Mutating a nanobody against human CEMIP

The starting design is a 118-residue nanobody that lies against a largely helical patch of CEMIP (UniProt Q8WUJ3), touching it with its framework as well as its three CDR loops. All structures and binding effects here are model predictions, and experiments might show something different.

The target segment: NDFAYIEVDGKKYPSSEDGIQVVVIDGNQGRVVSHTSFRNSILQGIPWQLFNYVATIPDNSIVLMASKGRYVSRGPWTRVLEKLGADRGLKLKEQMAFVGFKGSFRPIWVTLDTEDHKAKIFQVVPIPVVKKKKL

The starting nanobody: QVQLVESGGGLVQPGGSLRLSCAASGFTFSDHDMIWVRQAPGKGPEWIAYIHDSGDTFRDDSTKGRFTISRDNAKNTLYLQMTSLKPEDTALYYCARGDSEKTYHIVRGPGTQVTVSS

Computed backbone of the complex, before any changes:
């Protein structure tokens, strides 16, 4: 759990500091458009940098997040997960991995895995991301 | 003009209680998550409790349930009820707007000092 990364189409995005790693993928083209980390000192207070970052993510973006090390697993920053499609009221454990979405709907592939030892998601996301009508 | 103003701090003996208030103006208070944060001398800020626009509340385990956040949307006011106060609770307490729905303006108040000393 000292080694954490996010992998998109075979390319790894490693993390150097304890905290949360974020990778943003354009949901129209499937290209990674940013990779950013938020260290624990940012997550422990009011995480203005994280809030502003998420607010500026374009609609129709896939947002990947993963914990690194002993991250701050509680606090107001965790509201970001719900705004990207996580279920309300979930408690984060000592590790987390998340595939979320910035947009007006919640795709079925939005997934949070959180465990005390190891959190991992393997996911295939159809591109372009579109809202699917039942039937 | 977006503004948050805290009140209710002061000097209190260990074991005592205080109720902090945060008056909000210049924005639609009921649409936003709100946070209480404290900062002790020589330390970084730490969140204590937050409340969603839905009314759901969350608190940091370090306070052991001694602090309760609440809001009154009709009065545009956020509250922190503090009980069983300890010297380690001594800090500047401030409220902040905590949601990520909008591009940035940091919205926090100047804080109210809480000092727990015998």
């Amino acid at each position: 759990n000292d080694f954490a990364y996010i992998e998109v189409d075979g390319k790894k995005y490693p993390s150097s500091e304890d905290g949360i790693q974020v990778v943003v993928i354009d949901g129209n083209q499937g290209r990674v458009v940013s990779h950013t980390s938020f260290r624990n000192s940012i997550l422990q207070g009011i995480p203005w940098q994280l809030f502003n970052y998420v607010a500026t993510i374009p609609d129709n973006s896939i947002v990947l997040m993963a914990s690194k090390g002993r991250y701050v697993s509680r606090g107001p920053w965790t509201r970001v997960l719900e705004k990207l499609g996580a279920d309300r009221g979930l408690k984060l454990k000592e590790q987390m991995a998340f595939v979320g979405f910035k947009g007006s709907f919640r795709p079925i592939w939005v997934t949070l895995d959180t465990e005390d030892h190891k959190a991992k998601i393997f996911q295939v996301v159809p591109i372009p991301v579109v809202k699917k009508k039942k039937l | 003009q977006v503004q948050l103003v805290e009140s209710g701090g002061g000097l209190v003996q260990p074991g005592g209680s205080l109720r902090l208030s945060c008056a909000a103006s210049g924005f639609t208070f009921s649409d936003h998550d709100m946070i209480w944060v404290r900062q002790a001398p020589g330390k970084g800020p730490e969140w204590i409790a937050y409340i969603h626009d839905s009314g759901d509340t969350f608190r940091d385990d370090s306070t052991k349930g001694r602090f309760t956040i609440s809001r009154d949307n009709a009065k545009n006011t956020l509250y922190l009820q503090m009980t069983s106060l300890k010297p380690e609770d001594t800090a500047l307490y401030y409220c902040a707007r905590g949601d990520s729905e909008k591009t940035y303006h940091i919205v926090r108040g100047p804080g109210t000092q809480v000092t727990v000393s015998s």

Numbering runs sequentially along each chain, without an antibody scheme. The nanobody's D33, H52 and D53 gather around target R79, while its D56 pairs with target R88. Its W47 and Y50 cover target G75 and P76, its V37, Y94 and A96 surround target I46, and its I106 rests on target W48. Each step mutates the best design so far, called the incumbent, and is judged against it.

The first step changes H to W at position 52 in CDR2, where histidine lies against target R79 and hydrogen bonds to it. The mutation is predicted to impair binding. No reliable pose emerges, but the double ring may be too bulky here.

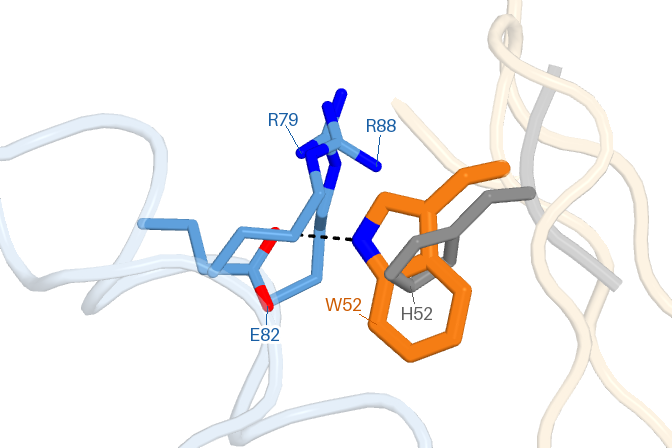
H to W at position 52 near target R79, E82 and R88, with the old side chain gray, the new one orange and target residues blue. Throughout, dashed lines are the polar contacts of just the one model drawn; the text goes by what most predictions agree on, which may be fewer bonds.

Next comes F to R at position 58, a CDR2 residue with no consistent target contact. The predicted effect is negative. The arginine cannot be placed with confidence, though a positive charge may be unwelcome on a target surface already carrying R74, R79 and R88.

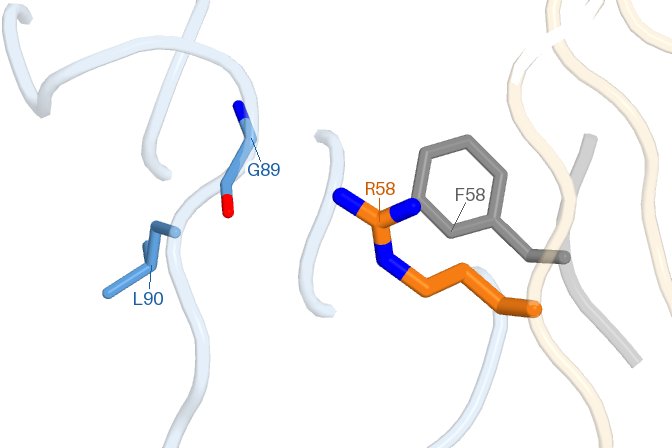
F to R at position 58, with target G89 and L90.

The same phenylalanine is then replaced another way, F to M at position 58. This variant is predicted to bind slightly more tightly and becomes the incumbent. Methionine settles against target G75 and P76, and nanobody Y50 gains contact with target R79, although nanobody W47 loses target Q44. A flexible, uncharged chain probably follows this surface better than a rigid ring.

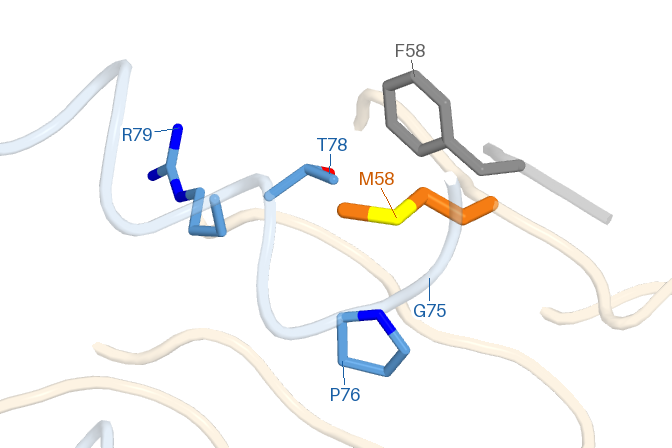
F to M at position 58, with target G75, P76, T78 and R79.

In CDR1, D to Q at position 33 replaces an aspartate that forms a salt bridge with target R79. The mutation is predicted to be harmful. The resulting pose is uncertain, but the likely cost is the charge pairing, which a neutral amide cannot supply.

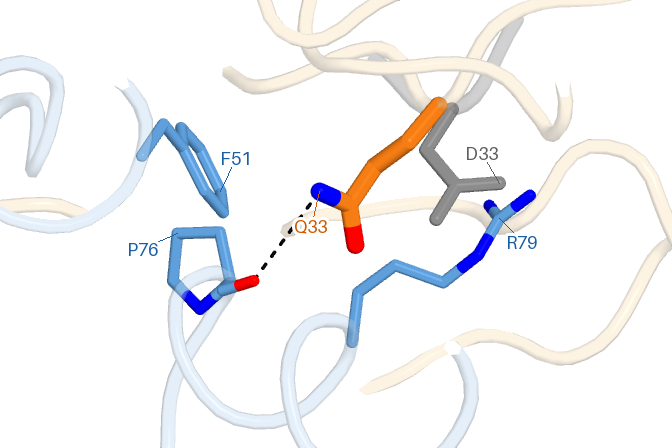
D to Q at position 33 near target F51, P76 and R79, with the old binder laid onto the new pose.

In CDR3, Y to L at position 104 alters a residue that only grazes target N52. The variant is predicted to bind far more weakly and has no dependable pose. So light a contact does not explain the loss; perhaps the tyrosine supports the loop's shape.

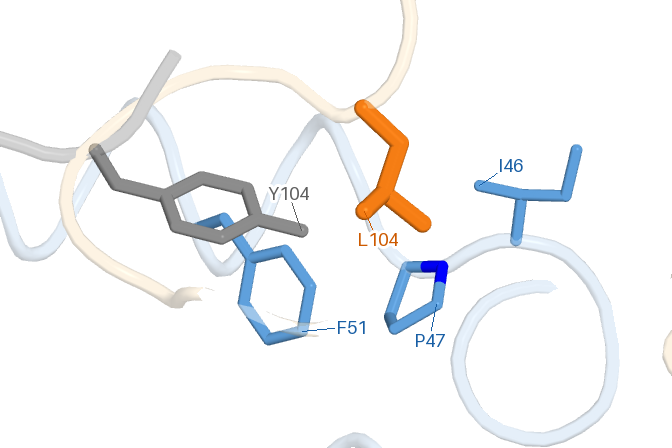
Y to L at position 104 near target I46, P47 and F51, with the old binder laid onto the new pose.

The next step is H to F at position 52, whose histidine hydrogen bonds to both target R79 and R88 in the incumbent. This is predicted to impair binding. The new contacts are unclear, but phenylalanine has no polar group to replace those bonds.

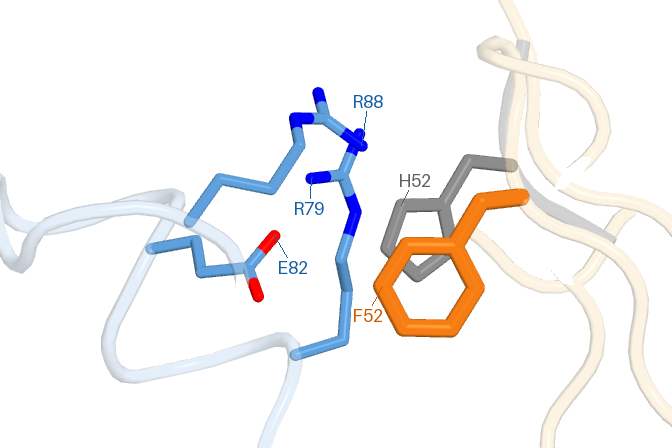
H to F at position 52, with target R79, E82 and R88.

H to Y at position 52 exchanges that same histidine for another ring. The predicted effect is positive, and Y52 joins M58 in the incumbent. Tyrosine lies against target R79, E82 and R88 and hydrogen bonds to E82. Elsewhere, nanobody D99 gains a salt bridge to target K83, while nanobody D53 loses its bridge to R79. Given the results for phenylalanine and tryptophan, the site seems to favor a single ring with a well-placed polar group.

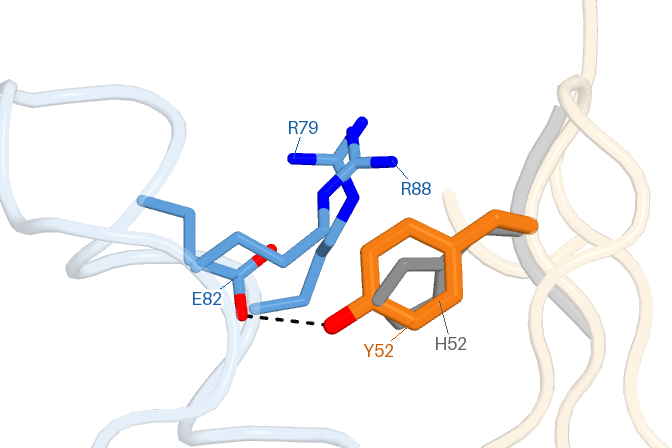
H to Y at position 52, with target R79, E82 and R88.

Two CDR3 mutations follow together, G to W at position 98 and D to H at position 99. The glycine just brushes target F51, and the aspartate pairs with target K83. The combination is predicted to be very harmful, and no trustworthy pose results. Crowding, loss of the salt bridge or both could be responsible.

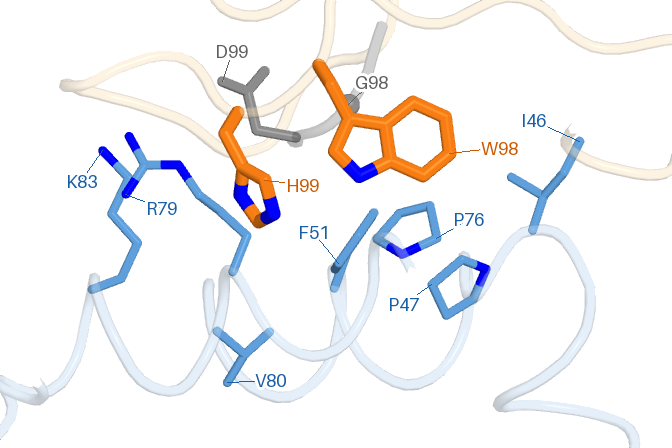
G to W at position 98 and D to H at position 99, with target residues including F51, R79 and K83.

G to N at position 98 then changes only the glycine beside target F51. This variant is predicted to bind far more weakly, again without a clear pose. The loop may need glycine's small size or the unusual backbone angles it allows.

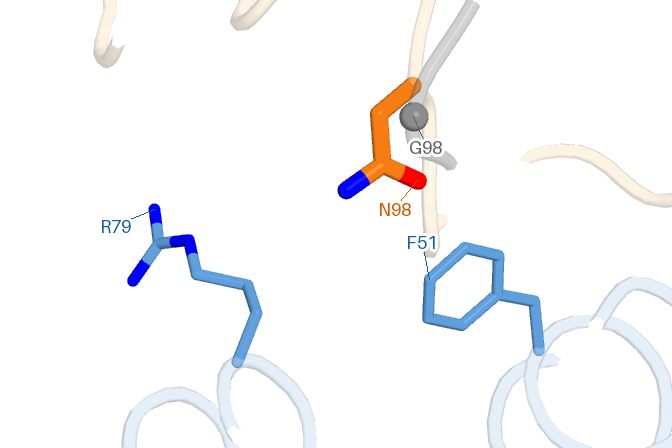
G to N at position 98, with target F51 and R79.

Further along CDR3, S to F at position 100 replaces a serine in marginal contact with target N52 and A55. Predicted binding is essentially unchanged, so the incumbent keeps serine. The ring does meet target W48, F51 and N52, a reminder that added contact need not bring a better prediction.

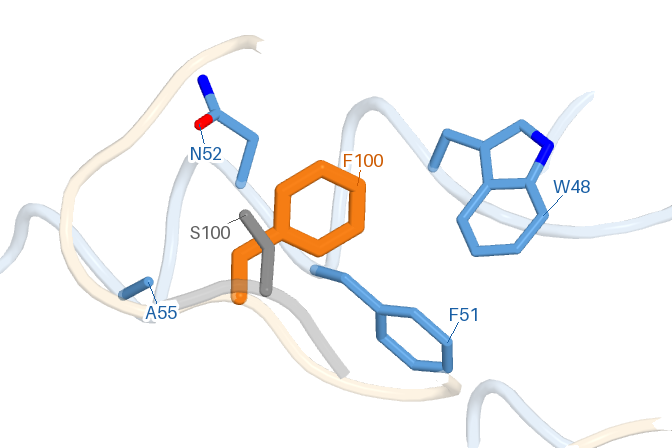
S to F at position 100, with target W48, F51, N52 and A55.

Another step combines D to F at position 99 with I to D at position 106. The old aspartate bridges to target K83, and the isoleucine leans on target W48. The pair is predicted to improve binding greatly, and both mutations enter the incumbent. F99 nestles among target F51, V54, R79 and K83, D106 still touches W48, and nanobody E101 gains a salt bridge to target K102. Burying a ring between hydrophobic residues and the carbon stems of arginine and lysine is a plausible gain, but neither mutation is tested alone.

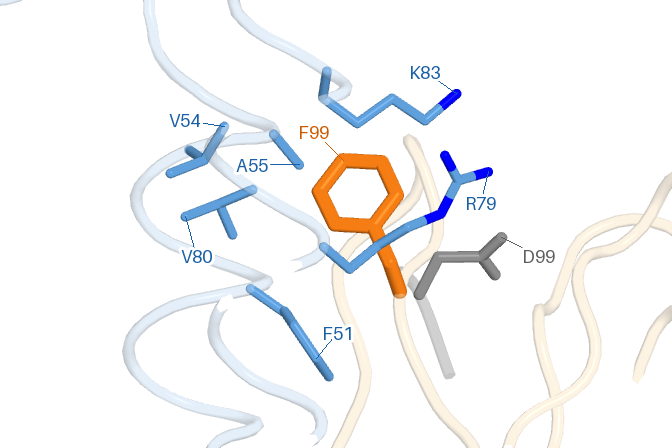
D to F at position 99, with target F51, V54, A55, R79, V80 and K83.

Back in CDR2, Y to Q at position 50 replaces a ring lying over target P76 and R79. The mutation is predicted to be harmless but offers no advantage, so tyrosine stays. Glutamine keeps the P76 contact, suggesting that a ring is not essential here.

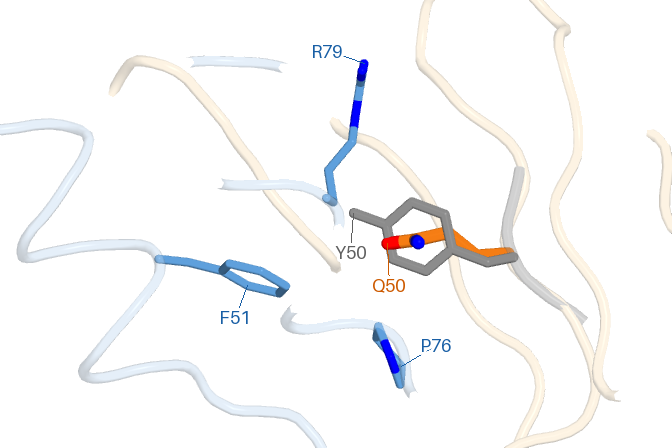
Y to Q at position 50, with target F51, P76 and R79.

Y to V at position 50 starts from the same tyrosine and contacts. The predicted effect is negative. Valine also touches target P76, but nanobody Y52 loses its hydrogen bond to target E82 and its contact with R88. A short, branched side chain may support the neighboring interface less well than the longer, more polar tyrosine or glutamine.

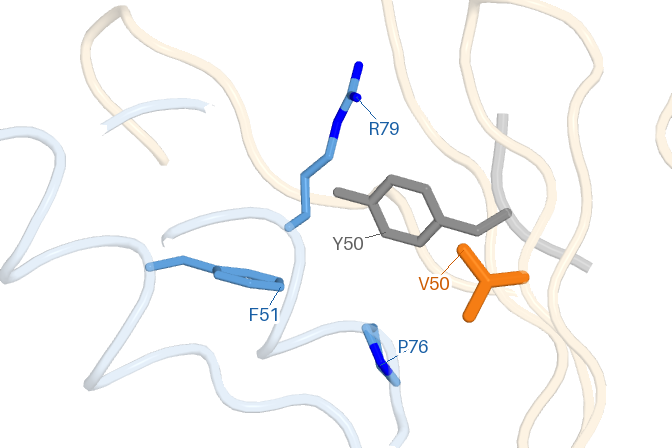
Y to V at position 50, with target F51, P76 and R79.

F to A at position 99 is then paired with D to M at position 106. The phenylalanine sits among target F51, V54, R79 and K83, and the aspartate against target W48. Together they are predicted to impair binding severely. The pose shifts, and A99 retains only K83, while M106 reaches target I46, W48 and F51. Losing the ring is a likely cause, although the methionine may contribute.

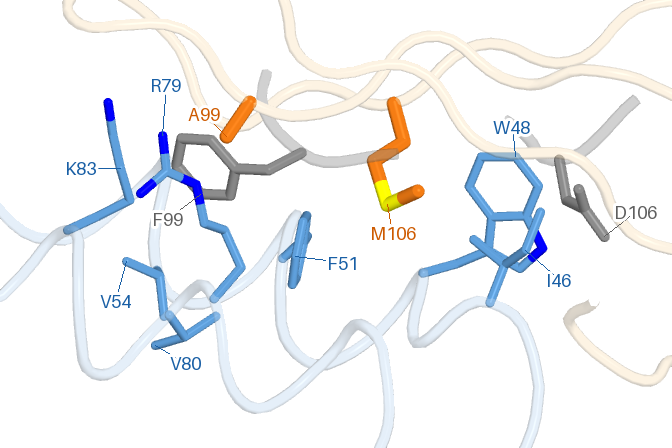
F to A at position 99 and D to M at position 106, with target residues including I46, W48, F51 and K83.

The best design of the series therefore carries H to Y at position 52, F to M at position 58, D to F at position 99 and I to D at position 106. It is predicted to bind far more tightly than the start, with moderate confidence in the modelled interface.

Its sequence: QVQLVESGGGLVQPGGSLRLSCAASGFTFSDHDMIWVRQAPGKGPEWIAYIYDSGDTMRDDSTKGRFTISRDNAKNTLYLQMTSLKPEDTALYYCARGFSEKTYHDVRGPGTQVTVSS

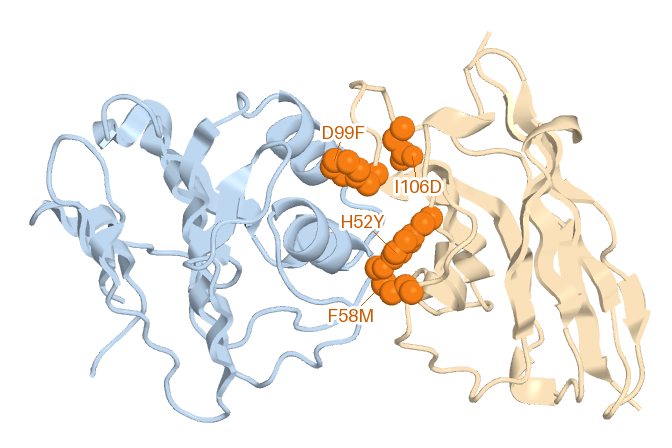
The whole final complex, with the target pale blue, the nanobody pale orange and side chains that differ from the start as orange spheres.

Against this target, the predictions favor a binder that meets R74, R79, R88 and K102 with acidic side chains, here nanobody D60, D33, D56 and E101 respectively. They favor tyrosine at position 52 to reach target E82, flexible methionine at 58 near target P76, and tyrosine or glutamine at 50. Hydrophobic nanobody residues I35, V37, W47 and A96 cover target I46 and P76 between them. In CDR3, the preferred combination is phenylalanine at 99, facing target F51 and V54, with aspartate at 106, keeping glycine at 98 and tyrosine at 104. The changes to avoid are glutamine at 33, valine at 50, phenylalanine or tryptophan at 52, arginine at 58, a larger residue at 98, leucine at 104, and alanine at 99 paired with methionine at 106.